Designing a minibinder for a putative archaeal adenylate kinase

This site on a putative adenylate kinase from Archaea poses a problem of mixed chemistry. Hydrophobic patches lie among many acidic side chains and some basic ones, spread over helices, loops and an exposed strand edge. A binder has to cover the greasy parts while leaving the polar groups either solvated or suitably paired.

The target sequence: MPERQIIAVTGTPGVGKSSFARELAKKLNAKLLDLNEVIEESKIYSSDENGTKVTATEDLREEFKQVISGESQDIVVDGLLSHLLAPNQVTHVVVLRTNPEVLRERLSSREYHNEKLEDNLEAEALGVILSEAIGIHGVEKIYEIDTTDKPTSESVKLFEKALKDELPLEPGDIDWLEEFF

The starting design, a 68-residue minibinder: MSELRIEAFRRSRIFRLYLRPYRKGSSNNPEEFKEVFEEFIEALREYSKGKYPVFVDRDDNKVYFDDF

Folding the sequences together gives this model.
Amino acid sequence: MPERQIIAVTGTPGVGKSSFARELAKKLNAKLLDLNEVIEESKIYSSDENGTKVTATEDLREEFKQVISGESQDIVVDGLLSHLLAPNQVTHVVVLRTNPEVLRERLSSREYHNEKLEDNLEAEALGVILSEAIGIHGVEKIYEIDTTDKPTSESVKLFEKALKDELPLEPGDIDWLEEFF
Amino acid sequence: MSELRIEAFRRSRIFRLYLRPYRKGSSNNPEEFKEVFEEFIEALREYSKGKYPVFVDRDDNKVYFDDF
Repeated sequence: MPERQIIAVTGTPGVGKSSFARELAKKLNAKLLDLNEVIEESKIYSSDENGTKVTATEDLREEFKQVISGESQDIVVDGLLSHLLAPNQVTHVVVLRTNPEVLRERLSSREYHNEKLEDNLEAEALGVILSEAIGIHGVEKIYEIDTTDKPTSESVKLFEKALKDELPLEPGDIDWLEEFF
Repeated sequence: MSELRIEAFRRSRIFRLYLRPYRKGSSNNPEEFKEVFEEFIEALREYSKGKYPVFVDRDDNKVYFDDF
């Protein structure tokens, strides 16, 4: 059985994926892999007629396999699509969550069109990323962490406790749906 | 609010009501969670295509996304 940890960090834009992944990788002495850069540099996507990018899930998974070939370190995978890796490619899936009103403030400094901002908040409220992760990995690999009023170091400490079986962080306790409507 | 948006939100609420009992092993009918989950995923698929930052089309095994 492989003992290497391969930890996917995902969540709606603005939840703090990169800060969390970077600090976690440092704490674990793990390789930090930016999946967005992998996809962009490998050109494994195409654009459809509306400019939306499209990749086959199998191509993403094959490219990841190639990129980590020969690597024996633990790996922290940072990226919007990291939860789409195959069940046998990851050991943990961390889904970061942020209250949509806090997320609105974090995202307001980005150059988003208002419609895109609202779509991102709605996706967080609906639990789109969480539902995709559960569909691929089942509930047992999922660790849900609320970043709303929490510095990155605190969120990382919570996950470190989960890695030691000291804290479950099971999905289902974070729900913004009623207050978003 | 469109009919599809209303259905997606309704199904999300139902999914979340079933998720906690399922993962704690306290659900009286764990197969019902799987049905509720699939209904939620289908509602999202019908509503969200081309809209959210990530969309996974399970019929063709493709993922659609706007940003890196």

The binder meets the target with two helices, two strands and their adjoining loops. Each round alters the best design so far, called the incumbent. All structures and effects on binding described here come from computation, with no experiment behind them.

Round 1. What do R13K and F15I do in the binder's first helix? Prediction: The pair greatly impairs binding. In the starting design, Arg13 forms a salt bridge with the target's Glu178, and Phe15 rests against its Ile134. The variant cannot be placed reliably, so neither change can be singled out, although each preserves the broad character of its side chain.

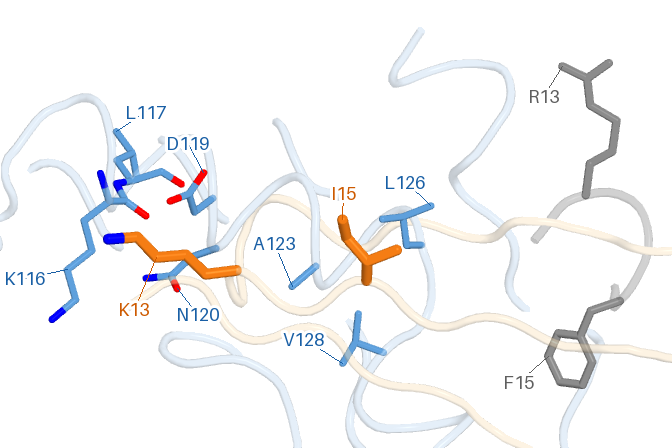
R13K and F15I overlaid on the earlier pose, with target residues including Asp119, Ala123 and Leu126; close-ups show old side chains in gray, new ones in orange and target residues in blue. The close-ups each come from a single predicted structure, whose polar contacts are dashed; the text follows the consensus of the predictions, so the two can differ.

Round 2. How does the design respond to R16Y in the first helix and D67F in the tail? Prediction: Binding is heavily impaired. Aromatic rings replace two charged binder residues, Arg16 and Asp67, which pair with the target's Asp175 and Lys116, respectively. No trustworthy model of the complex emerges to explain the loss, and the starting design stays.

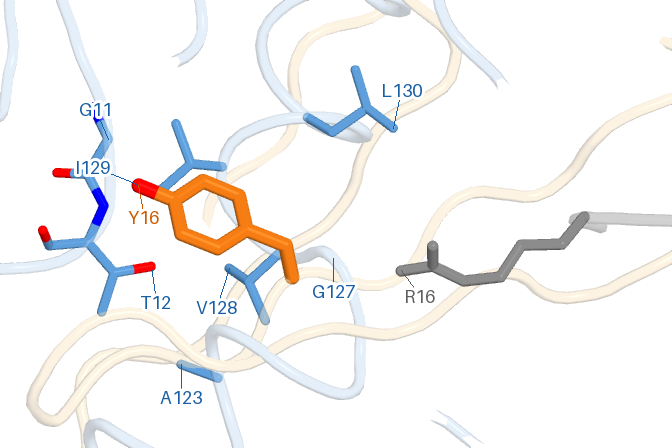
R16Y superimposed on the earlier pose, with target residues including Gly127, Val128 and Ile129.

Round 3. What follows from S12Y in the first helix and N61K in the second strand? Prediction: Together they improve binding. Ser12 hydrogen-bonds to the backbone of the target's Leu126 and touches Leu177, whereas Tyr12 lies against Leu126, Asp175 and Leu177 and hydrogen-bonds to Asp175. Lys61 keeps the backbone bonds that Asn61 makes with the target's Thr57. The ring's wider coverage is a plausible cause, though the changes are not tested separately. Both enter the incumbent.

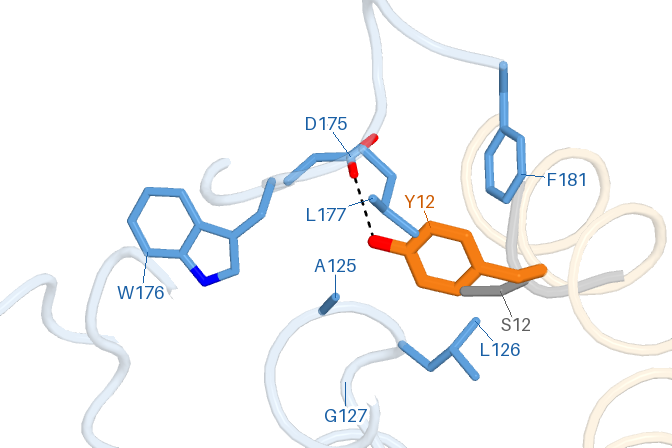
S12Y beside the target's Leu126, Asp175 and Leu177.

Round 4. What is the effect of Y52I, in the loop after the binder's second helix? Prediction: It impairs binding. Tyr52 spans the target's Asp119, Glu122, Ala123 and Val128 and hydrogen-bonds to Glu122, while Ile52 retains only Ala123. Isoleucine probably lacks both the reach and the polar tip for this partly acidic patch, and the change is dropped.

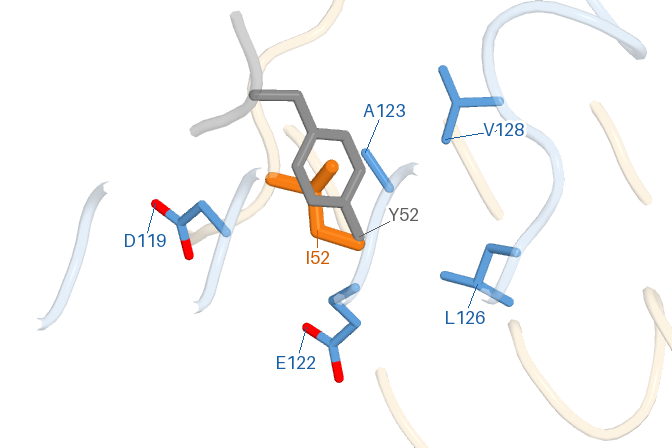
Y52I with the target's Asp119, Glu122, Ala123 and Val128.

Round 5. What happens with R16P in the first helix? Prediction: Binding is severely impaired. The incumbent's Arg16 hydrogen-bonds to the target backbone at Gly172 and Ile174 and leans on Asp175. The proline variant has no dependable placement and is discarded. Proline lacks the backbone NH that a helix uses for hydrogen bonding, so the damage may be to the binder's own shape.

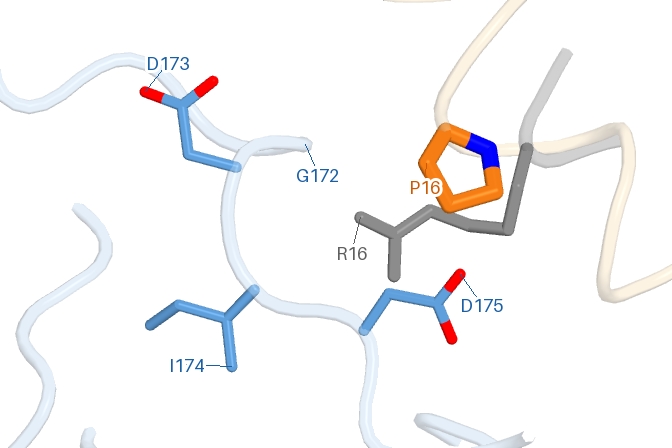
R16P next to the target's Gly172, Asp173, Ile174 and Asp175.

Round 6. How does Y12L, an exchange of an aromatic side chain for an aliphatic one, fare? Prediction: Binding is essentially unchanged. Leu12 still touches the target's Leu126 and Leu177 but gives up Asp175, hydrogen bond included. This suggests that covering the target's leucines matters more than that polar link. The incumbent keeps Tyr12.

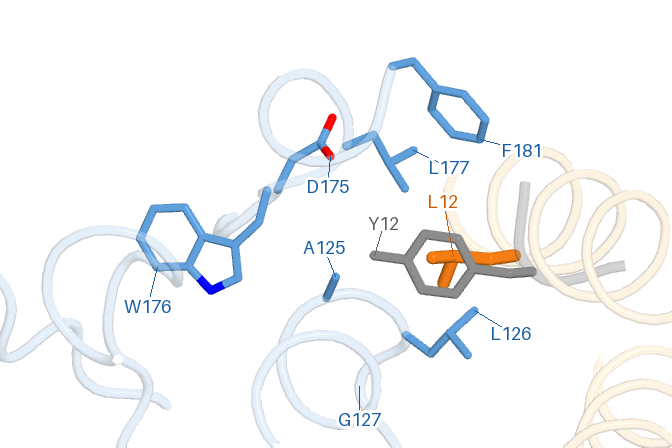
Y12L among the target's Leu126, Asp175 and Leu177.

Round 7. What if R16L accompanies Y52I? Prediction: The combination leaves binding about where it is. Leu16 sits against the target's Gly172 and Asp175 without arginine's hydrogen bonds, and Ile52 only grazes the patch around the target's Glu122. Because Y52I alone is unfavorable, the tie hints that R16L compensates. The pair is not adopted.

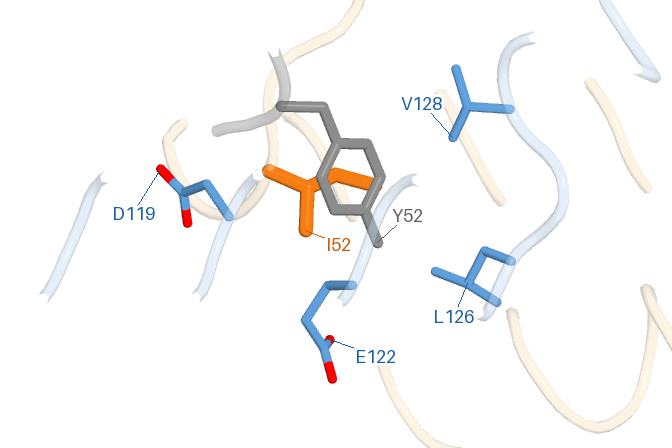
Y52I, with the old binder laid onto the new pose, near the target's Asp119, Glu122, Leu126 and Val128.

Round 8. Where do K62F in the second strand and F68L at the binder's C-terminus lead? Prediction: They make no appreciable difference to binding. Phe62 keeps lysine's contact with the target's Val54 and adds Ala56. Leu68, like Phe68, meets the target's Asn36, Ile39 and Glu40, but trades Leu80 for Leu81. Either both positions are tolerant or the effects cancel, and the incumbent stands.

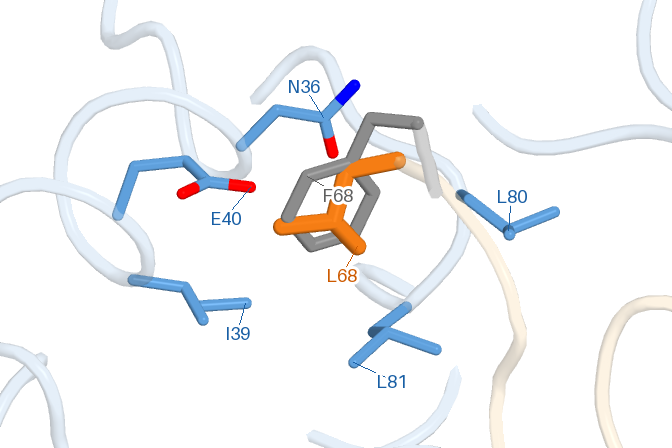
F68L with the target's Asn36, Ile39, Glu40, Leu80 and Leu81.

Round 9. What comes of L19V in the first helix and K51Y in the loop after the second? Prediction: These changes impair binding by a wide margin. Leu19 contacts the target's Ile134 and Gly172, and Lys51 forms salt bridges with its Asp119 and Glu122. Valine is shorter than leucine and tyrosine has no positive charge, so either could be responsible. The rejected variant's position is too uncertain to tell.

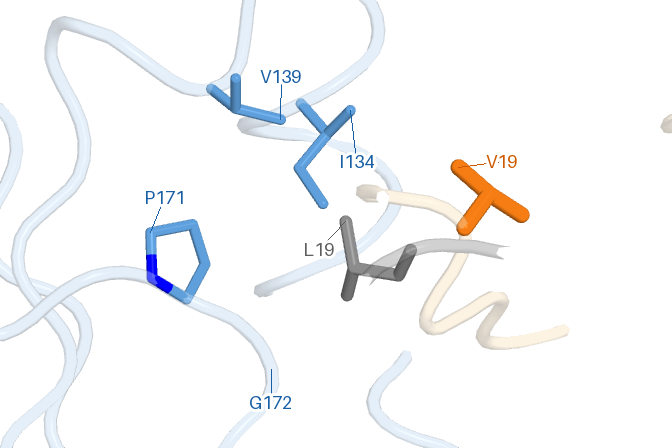
L19V placed on the earlier pose, beside the target's Ile134, Val139, Pro171 and Gly172.

Round 10. What does R16L do on its own? Prediction: It improves binding. Arg16 hydrogen-bonds to the target's backbone, but also holds a positive charge close to the target's Arg97. Leu16 gives up those bonds and stays against the target's Asp175. Relief of charge repulsion, by a residue that suits a helix as proline does not, is a likely explanation. The incumbent now carries Leu16.

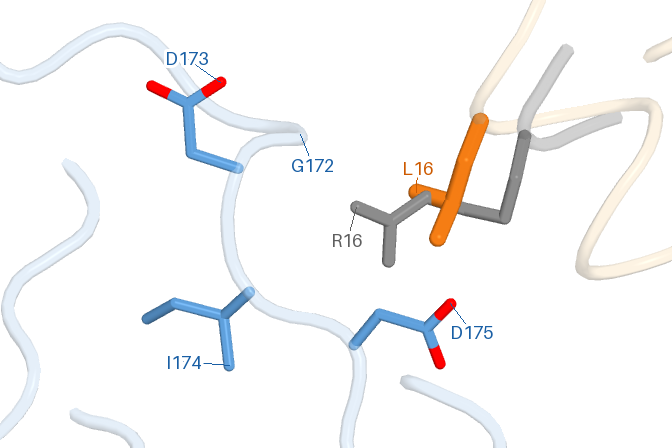
R16L alongside the target's Gly172, Asp173, Ile174 and Asp175.

Round 11. How does Y12I play out in this background? Prediction: Binding is impaired. Tyr12 now covers the target's Leu126, Gly127 and Leu177, and Ile12 keeps the leucines but misses Gly127. Leucine makes the same contacts as isoleucine without penalty in round 6, so contacts alone do not settle the matter. Isoleucine's branching next to the helix backbone, or the new neighbor at position 16, may be the difference. Tyr12 remains.

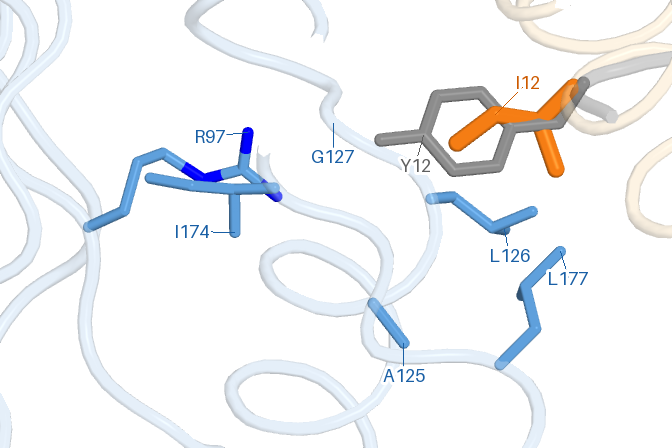
Y12I near the target's Leu126, Gly127 and Leu177.

Round 12. What results from Y12E together with F65I in the second strand? Prediction: The two sharply impair binding. Glutamate puts a charge where Tyr12 covers target leucines. Isoleucine removes the ring of Phe65, which lies against the target's Lys53, Thr55 and Leu81. Both could be costly, but there is no credible bound arrangement in which to check, and neither is kept.

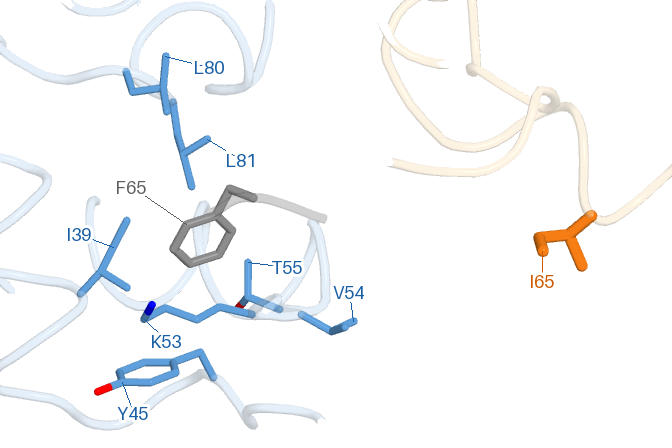
F65I overlaid on the earlier pose, with target residues including Lys53, Thr55 and Leu81.

Round 13. What about F37Y in the second helix and D66N in the tail? Prediction: Binding improves. Phe37 touches the target's Ser131, Ile134 and Gly135; Tyr37 loses Ile134 but adds hydrogen bonds to the backbone of Ser131 and Gly135. At binder position 66, a backbone hydrogen bond moves from the target's Lys53 to Lys116. The new hydroxyl may help by pairing with exposed backbone, though the tail could contribute as well. Both changes are carried forward.

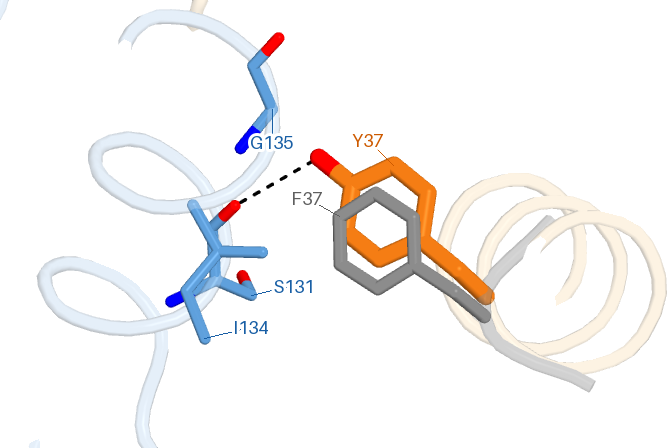
F37Y against the target's Ser131, Ile134 and Gly135.

Round 14. How do D59E, in the loop between the binder's strands, and Y64P in the second strand affect things? Prediction: They impair binding. Neither acid at position 59 has a lasting contact with the target. Tyr64 lies across the target's Thr52 and Val54, while Pro64 reaches only Val54. Proline may also strain a strand whose neighboring residues pair with the target's backbone. The incumbent holds.

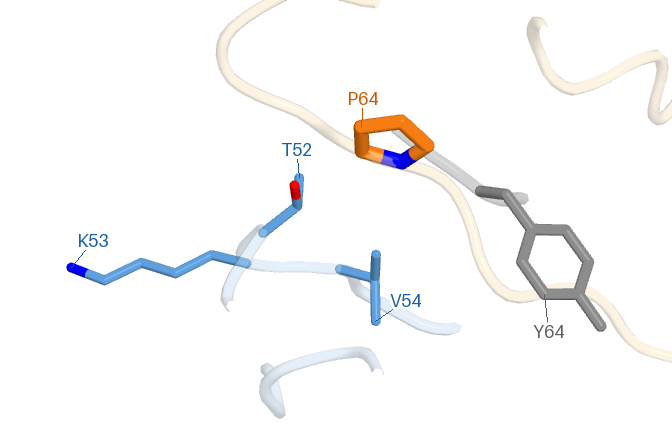
Y64P, with the old binder laid onto the new pose, by the target's Thr52, Lys53 and Val54.

Round 15. What does D59E do alone? Prediction: Binding stays much the same. Glu59, like Asp59, finds no consistent partner on the target, and the change is not retained. Its neutrality points to Y64P as the cause of the previous round's loss.

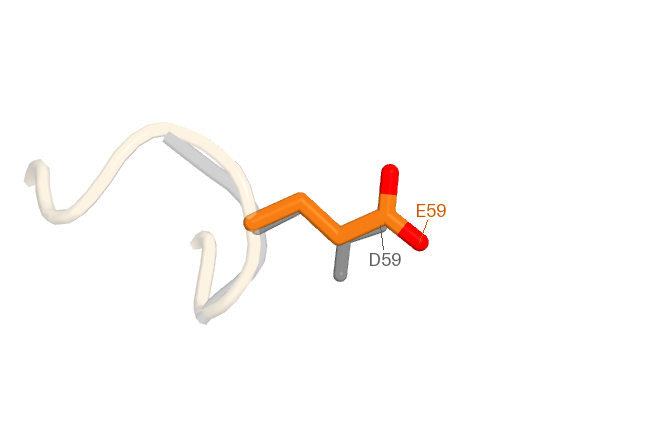
D59E, with no target residue close enough to draw.

The best design overall is the incumbent from round 13, which carries S12Y, R16L, F37Y, N61K and D66N. It is predicted to bind far better than the starting design, and its interface is modelled with confidence.

Its sequence: MSELRIEAFRRYRIFLLYLRPYRKGSSNNPEEFKEVYEEFIEALREYSKGKYPVFVDRDDKKVYFNDF

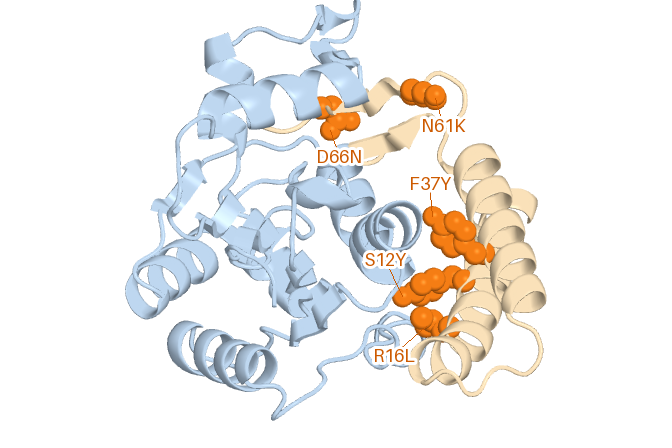
The final complex, with the target in pale blue, the binder in pale orange and the side chains that differ from the start as orange spheres.

What does this target want from a binder? Along the first helix, the predictions favor tyrosine or leucine at position 12, over the target's Leu126 and Leu177, and an uncharged, helix-friendly leucine at 16, where arginine approaches the target's Arg97. The binder's Phe9, Phe15 and Leu19 extend this hydrophobic face. On the second helix, a tyrosine at 37 that bonds to target backbone is favored, at least together with the binder's Asn66.

The target's acidic Asp119 and Glu122 are met by the binder's positive Lys51 and the ring and hydroxyl of Tyr52, with the more direct evidence for the tyrosine. Binder positions 61, 63 and 65 pair through their backbones with the target's strand, supported by aromatic side chains at 64 and 65.

The predictions argue against proline at 16 and probably at 64, and against isoleucine at 12 or 52. They also disfavor R13K with F15I, R16Y with D67F, L19V with K51Y, and Y12E with F65I, although the blame within each pair remains unresolved.